The target is a YbhB/YbcL family Raf kinase inhibitor-like protein.

Target sequence: MKLTSPAFAHNGAVPSEFTCDSSDVSPPLTISDVPSNAKSLVLIMDDPDAPVGTWDHWIVFNIPPSAKEIAKGTEPKGTAGKNSWGRTGYGGPCPPSGTHRYFFKLYALDTQLNLPEGSAKKDLLVSPSHEVLKNFVPKSKIGVRQLKDQSDA

Starting minibinder sequence: GVKDKVEFNYEIIEKKDGKSKSFLGILDVIIKEDLTDEDYKEVEKNAKEFAKYIRRRRIADDKRFKKADWTFTIKYGKNNIIATLSVSVN

Co-folded model of the target and the binder:
């Protein structure tokens, strides 16, 4: 199973249009080589470098295993999960300072999850009756964001 | 770092007073291991950075929040408010 983006390379910089510096839309994604026995996919984008620990930016679960292309600014078919911002939907990279790493994680499961819209990552991790058939973790970086033009105090 | 010794939970409360918006952020720090004085200073630094993180995310989601008043309060455990962070509106 493979997850890529036509808009940025693995370990490459995330273009500003996918970040809070610009339009903050979700990037285009390409999924291939999904295990034939997969019943659903889970997409999680997170930031391990956030000030208070790993921060979830985008969670979608019960994605059809037939998913191949996710267009820019769209969400894959499935059930929207609650990110660490307390909402569903994509929230792009928005580091307050320095360079943060962002991981787009894709999971193939042997079942659909019986969980409602707005479920958090912790709810997915403790959900019974599923096996992770494949985990694929591409990562990307955002460049240093300086606050020269923003007053903080 | 101190991130392994604590868990952060937060709540953002929006207040409308007529046409003005203000936000109170509450950052709950759940202590998992005893903290040193240096650990408390690091928690305060991380909380300040987190307040900026929240403000920037909310402004990115809705530009009207750029002009809102923001106040952040840190609570250790369930009972005490021991620090307040303020973020000025541009």
């Amino acid at each position: 199973m493979k997850l890529t983006s036509p808009a940025f390379a693995h370990n490459g910089a995330v273009p500003s249009e996918f970040t809070c510096d610009s339009s903050d839309v979700s990037p285009p994604l390409t999924i291939s080589d999904v295990p034939s026995n997969a019943k659903s996919l889970v997409l999680i984008m997170d930031d391990p470098d956030a000030p208070v620990g790993t921060w979830d930016h985008w969670i979608v679960f019960n994605i059809p295993p037939s998913a191949k292309e996710i267009a820019k600014g769209t969400e894959p078919k499935g059930t929207a999960g609650k990110n660490s911002w307390g909402r569903t939907g994509y929230g792009g990279p928005c580091p307050p300072s320095g360079t943060h790493r962002y991981f787009f994680k894709l999971y193939a499961l042997d079942t659909q999850l019986n969980l409602p819209e707005g479920s958090a990552k912790k709810d997915l991790l403790v959900s019974p009756s599923h096996e992770v058939l494949k985990n694929f973790v591409p990562k990307s970086k955002i460049g240093v964001r300086q606050l020269k033009d923003q007053s903080d105090a | 770092g101190v991130k392994d010794k604590v868990e952060f939970n937060y709540e953002i409360i929006e207040k409308k007073d007529g046409k003005s918006k203000s936000f109170l952020g509450i950052l709950d720090v759940i202590i998992k291991e005893d903290l040193t004085d240096e650990d408390y200073k690091e928690v305060e630094k991380n909380a300040k950075e987190f307040a900026k993180y929240i403000r920037r995310r909310r402004i990115a989601d809705d530009k009207r929040f750029k002009k809102a008043d923001w106040t952040f309060t840190i609570k250790y455990g369930k009972n005490n408010i021991i620090a307040t962070l303020s973020v000025s509106v541009n």

All structures and binding outcomes here are computed predictions, and none has been measured.

## Variant 1: positions 57 and 58

Weaker or stronger: the binder with R57→K and R58→E?

Result: Predicted to be far weaker, so the starting design remains the incumbent, the best so far. On the binder's helix, R57 forms a salt bridge with target D24 and a hydrogen bond to the backbone of G92, while R58 grazes target W85. The variant cannot be placed reliably, so contacts cannot show which mutation is responsible.

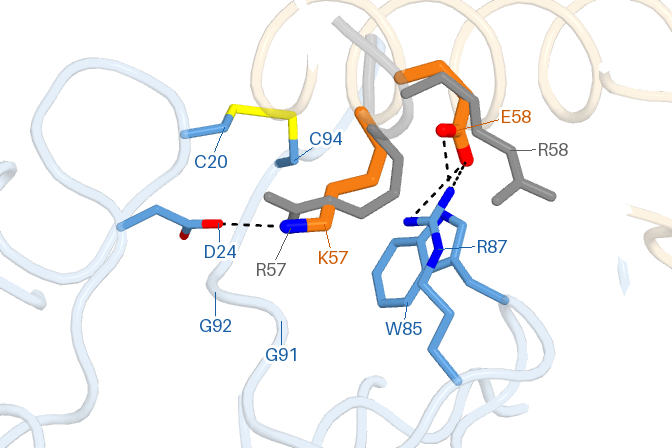
R57→K and R58→E near target D24, W85 and R87, with old side chains gray, new ones orange and target residues blue. Each close-up shows one of several predicted models, with close polar atoms joined by dashes; the text counts only contacts that most of the models share.

## Variant 2: positions 8 and 53

Following F8→W and Y53→F, how does the binder compare with the incumbent?

Result: It is predicted to bind better and becomes the incumbent. Either ring at strand position 8 rests against target V52. Helix position 53 loses its hydrogen bonds to target D47 and H57 but gains contact with W55 and P95. A nonpolar ring may suit these tryptophan and proline surroundings, though neither mutation is tested alone.

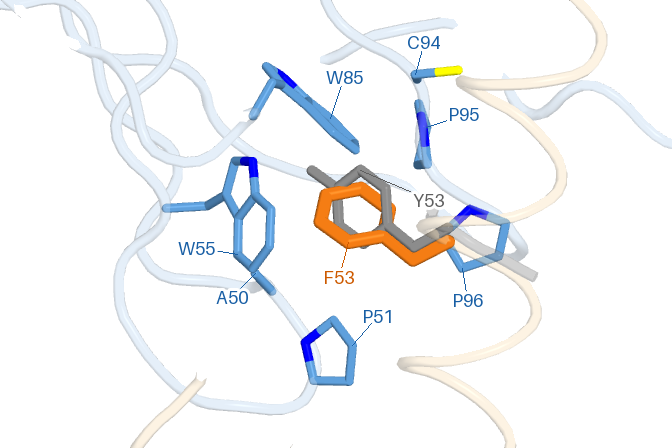
Y53→F among target P51, W55, W85 and P96.

## Variant 3: positions 12 and 53

What do I12→S and F53→W do to the interaction?

Result: They loosen it greatly in the prediction and are dropped. Binder I12 and F53 both lie against target W85, but the variant has no dependable bound structure. Serine may remove useful nonpolar surface, tryptophan may crowd the site, or both.

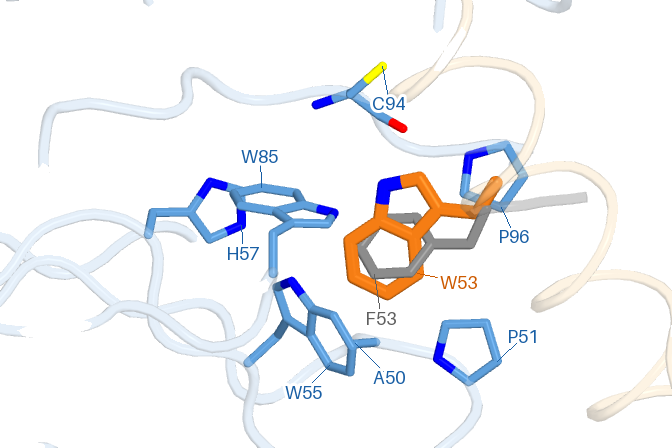
F53→W beside target W55, H57 and W85.

## Variant 4: positions 53 and 61

Should you expect F53→I and D61→N to boost binding?

Result: No, expect a decline; the incumbent stays. Isoleucine loses the ring's contacts with target A50, W85 and P95, and neutral asparagine gives up the salt bridge to target R87. Either loss could matter.

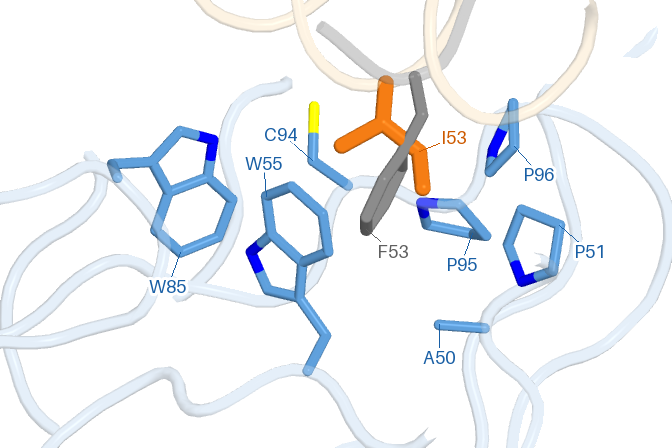
F53→I among target P51, W55, W85 and P96.

## Variant 5: position 57

If a binder differs from the incumbent only by R57→M, how does its affinity compare?

Result: Predicted affinity is lower, so arginine stays. Methionine still touches target W85 and C94 but forms neither the D24 salt bridge nor the hydrogen bond to G92. Nonpolar contact alone seems a poor substitute for a positive charge here.

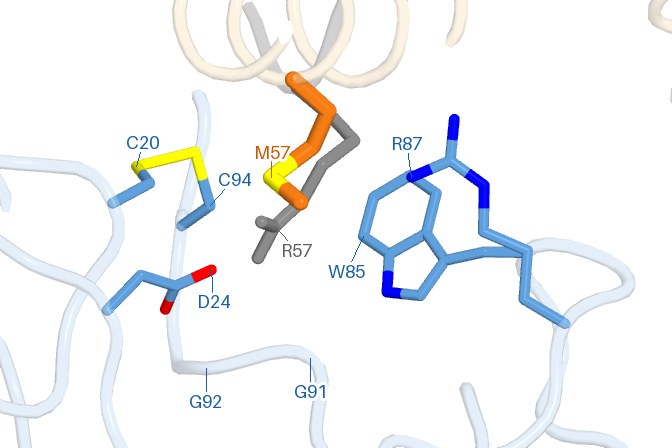
R57→M near target D24, W85, G92 and C94.

## Variant 6: position 53

Weaker or stronger: the binder with F53→M?

Result: Far stronger in the prediction, making this the incumbent. Methionine keeps contact with target P51, W55, W85 and P96 while losing A50 and P95, and binder K52 now reaches target P96. A flexible chain may fit better than a rigid ring, though the contacts do not explain so large a gain.

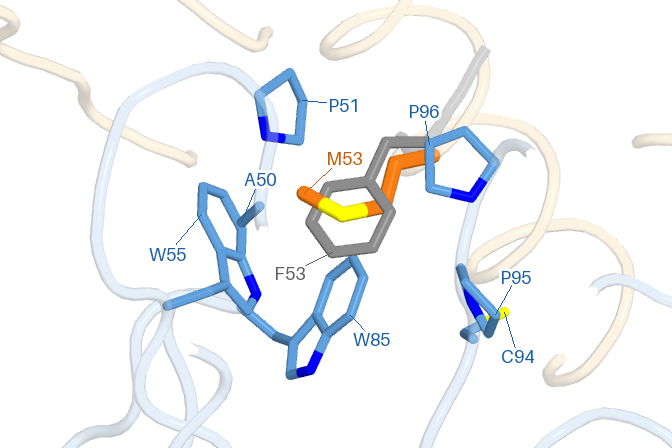
F53→M among target P51, W55, W85 and P96.

## Variant 7: positions 3, 23 and 58

Following K3→M, F23→V and R58→Q, how does binding compare?

Result: Modelled binding is better, and all three mutations carry forward. Glutamine removes a positive charge near target R87, plausibly easing repulsion. Binder loop position 3 only brushes the target before and after, and strand position 23 makes no lasting contact. Binder N46 also gains a hydrogen bond to the backbone of target P51. No single mutation can take the credit.

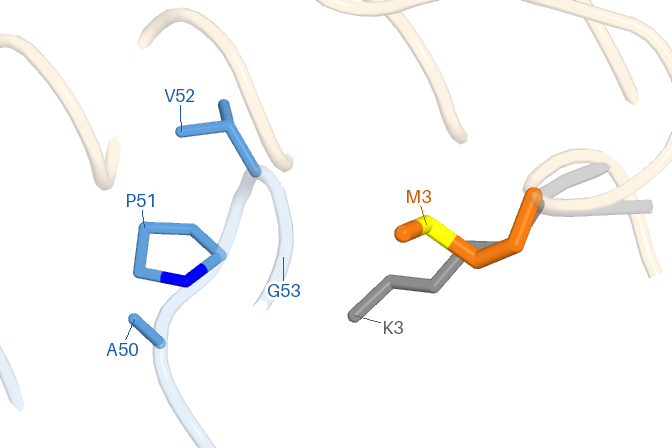
K3→M near target A50, P51, V52 and G53.

## Variant 8: position 56

What does R56→F do to the interaction?

Result: Nothing notable; the predicted interaction holds, and the incumbent stays. Arginine pairs with target D21, hydrogen-bonds to the backbone of P95 and touches C20 and C94. Phenylalanine instead lies against target P96 and L147, which may offset those losses.

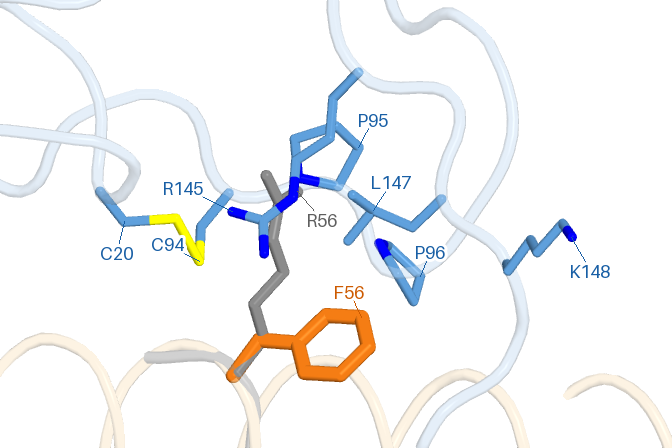
R56→F near target C94, P95, P96 and L147.

## Variant 9: positions 14 and 61

Should you expect E14→F and D61→E to boost binding?

Result: No, expect a steep decline; neither is kept. Binder E14 and D61 both form salt bridges with target R87. E61 preserves its bridge, but F14 makes no stable contact, and binder Y10 moves from target V52 and S84 to W85. The lost charge pair is a plausible cause, though it is not isolated.

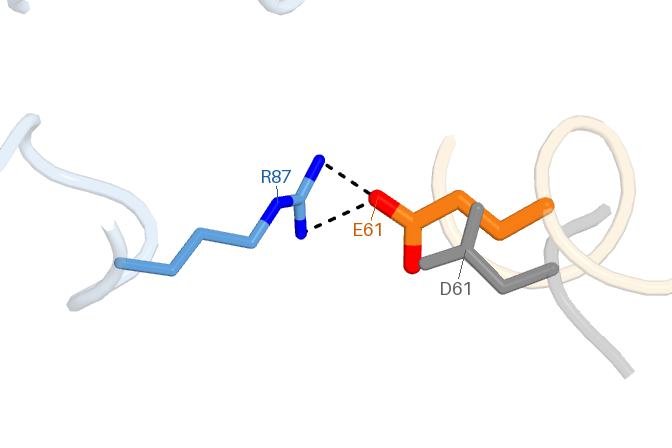
D61→E beside target R87.

## Variant 10: positions 52 and 61

Imagine the incumbent with only K52→Y and D61→T. How does its affinity compare?

Result: Computed affinity is lower, and both are dropped. Tyrosine only skims target P96, where lysine rests firmly, and threonine loses the salt bridge to target R87. Removing a negative charge near target D24 apparently does not compensate.

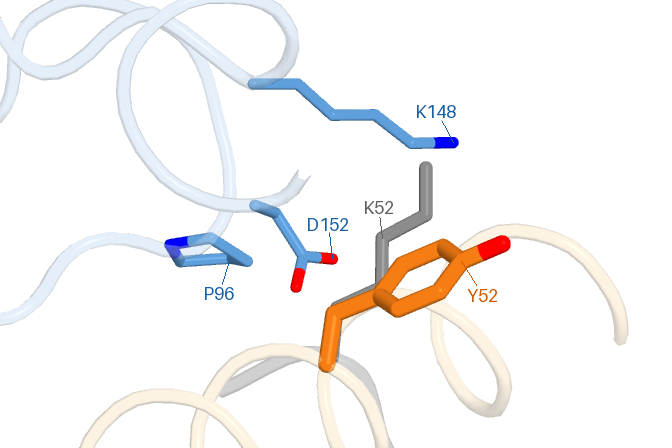
K52→Y near target P96, K148 and D152.

## Variant 11: positions 49, 53 and 56

Weaker or stronger: the binder with E49→D, M53→F and R56→K?

Result: Predicted to be weaker, so the incumbent stands. The shorter D49 loses contact with target P96 and the hydrogen bond to S97. Binder K56 keeps the bridge to target D21 but sits near positively charged K148. M53→F reverses variant 6, making it a likely contributor, although the effects are mixed here.

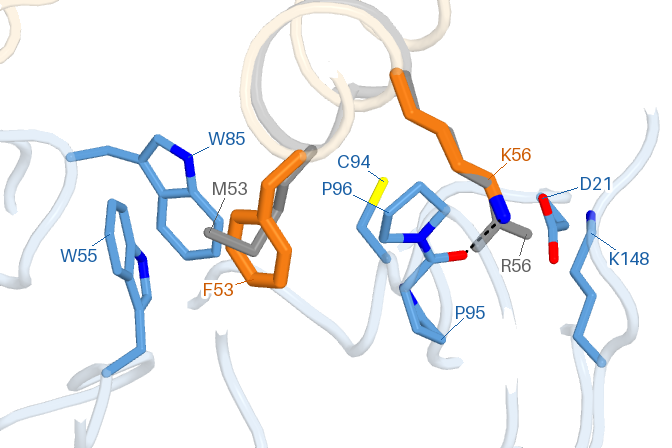
R56→K and M53→F near target D21, W55, W85 and K148.

## Variant 12: position 57

Following R57→K alone, how does the binder compare with the incumbent?

Result: It is predicted to bind comparably, and arginine stays. Lysine loses the hydrogen bond to target G92 but keeps the D24 salt bridge that methionine lacks, suggesting that charge matters most. This also casts suspicion on R58→E in variant 1, although the surrounding sequence differs.

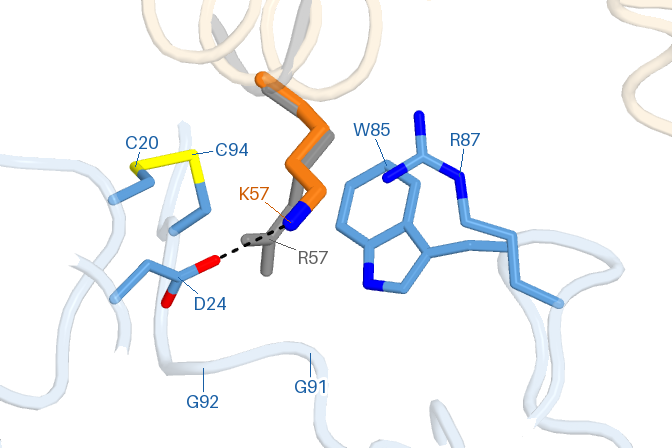
R57→K near target D24, W85 and G92.

## Variant 13: position 46

What does N46→G do to the interaction?

Result: It loosens the modelled interaction and is dropped. Asparagine lies against target P51 and hydrogen-bonds to its backbone, whereas glycine hardly reaches it. Glycine may also destabilize the binder's helix.

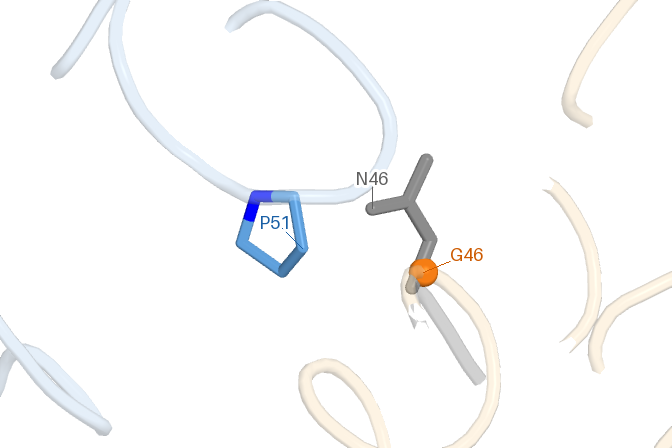
N46→G beside target P51.

## Variant 14: positions 53 and 54

Should you expect M53→I and I54→V to boost binding?

Result: No, expect a decline; the incumbent remains. I53 touches the same target residues as methionine, while V54 loses a glancing contact with target W85. Branched isoleucine may fit position 53 less well, consistent with variant 4, but both variants carry a second mutation.

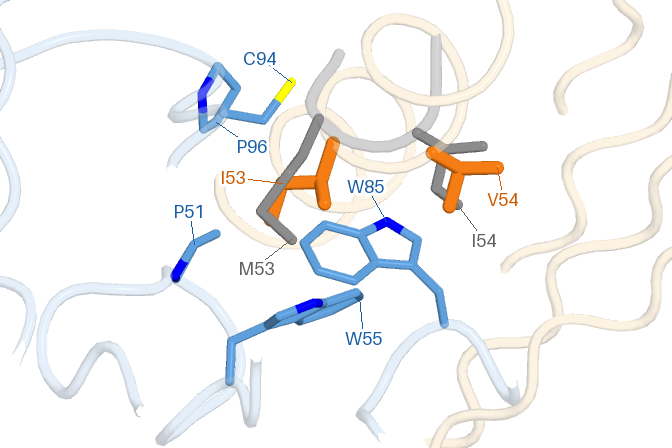
M53→I and I54→V near target P51, W55 and W85.

## Variant 15: position 54

With I54→N as the only change, how does affinity compare?

Result: Predicted affinity is far lower, so isoleucine stays. Both side chains merely graze target W85, so direct contact explains little. However, binder Y10 loses its hold on target S84, and binder I12 leaves target W55. I54 may provide nonpolar support that positions their strand.

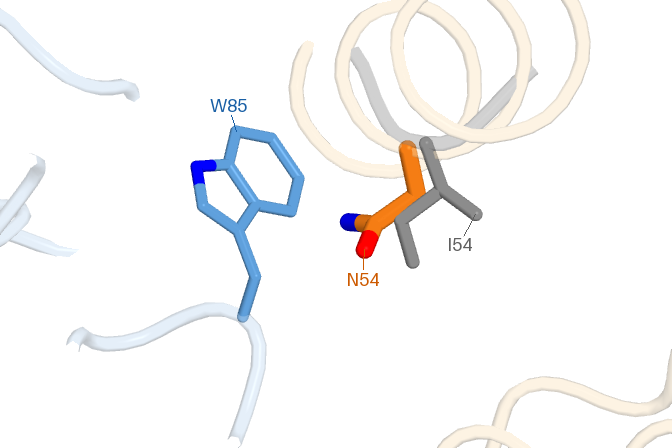
I54→N beside target W85.

## Variant 16: position 10

Weaker or stronger: the binder with Y10→T?

Result: Neither, according to the prediction, and tyrosine stays. Threonine retains contact with target V52 and W55 but loses the hydrogen bond to S84. That bond seems dispensable, so its loss alone is unlikely to explain variants 9 and 15.

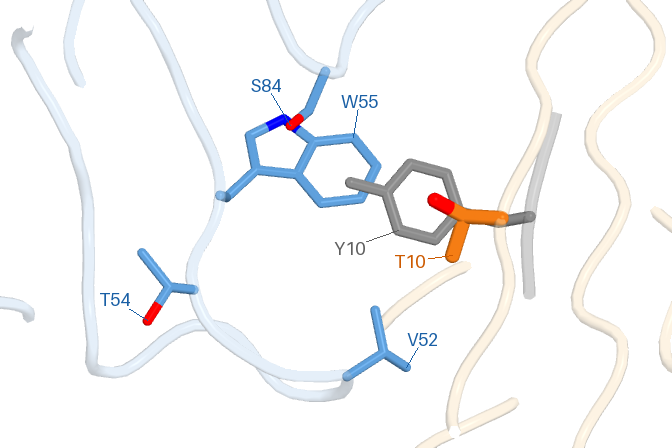
Y10→T near target V52, W55 and S84.

## Variant 17: position 56

Following R56→W, how does the binder compare with the incumbent?

Result: It is predicted to bind far worse and is set aside. Tryptophan loses arginine's bonds to target D21 and P95, only brushes C94, P96 and K148, and the binder shifts position. Since phenylalanine is tolerated, the larger ring is a likelier cause than lost charge alone.

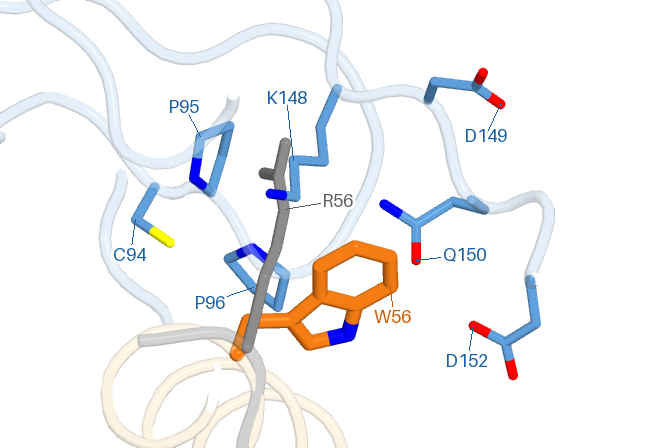
R56→W near target C94, P96 and K148.

## Variant 18: position 60

What does A60→F do to the interaction?

Result: The predicted interaction is about the same, and alanine stays. Phenylalanine keeps contact with target C20 and extends to S23 and D24, while binder R57 loses contact with target C94. There seems to be room for a ring, but little reward for laying it against polar residues.

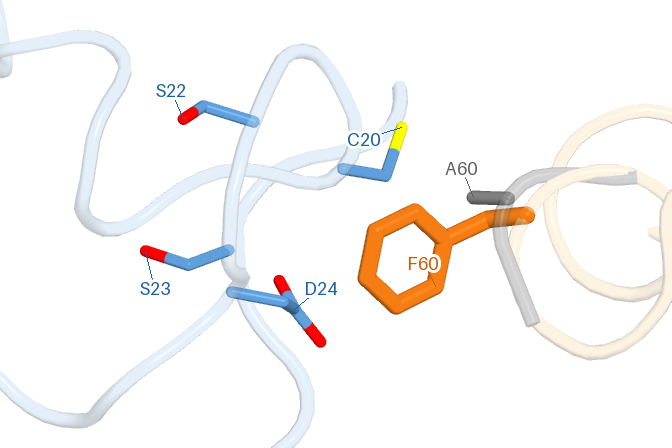
A60→F near target C20, S23 and D24.

## What the predictions favor

The best design is variant 7, predicted to bind far better than the start. It carries K3→M, F8→W, F23→V, Y53→M and R58→Q.

Final sequence: GVMDKVEWNYEIIEKKDGKSKSVLGILDVIIKEDLTDEDYKEVEKNAKEFAKMIRRRQIADDKRFKKADWTFTIKYGKNNIIATLSVSVN

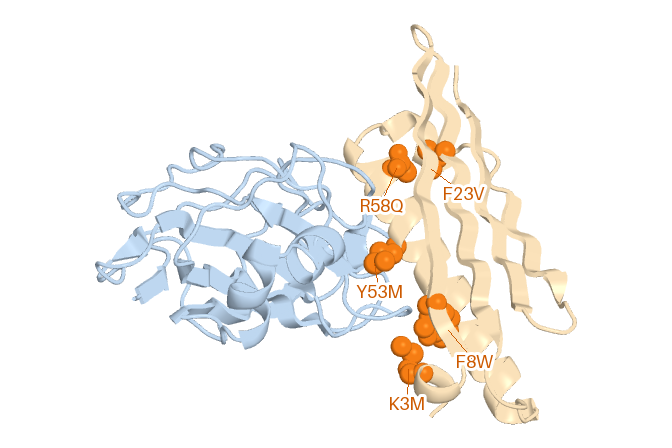
The final complex, with the target pale blue, the binder pale orange and side chains that differ from the start as orange spheres.

The predictions favor nonpolar cover for target P51, V52, W55, W85 and P96. Binder position 53 is central, with methionine preferred over phenylalanine. Binder W8, Y10, I12, L27 and F50 extend that surface, and position 10 also accepts threonine.

Around this patch, they favor complementary polar groups: arginine or lysine at 57 for target D24, asparagine at 46 for the backbone of target P51, and probably acids at 14 and 61 for target R87. Position 56 accepts arginine or phenylalanine, and a ring at 60 adds nothing notable.

They disfavor tryptophan at 56, uncharged methionine at 57, glycine at 46 and polar asparagine at 54. Less certainly, because these appear only alongside other mutations, they also argue against glutamate at 58, serine at 12, and tryptophan or isoleucine at 53.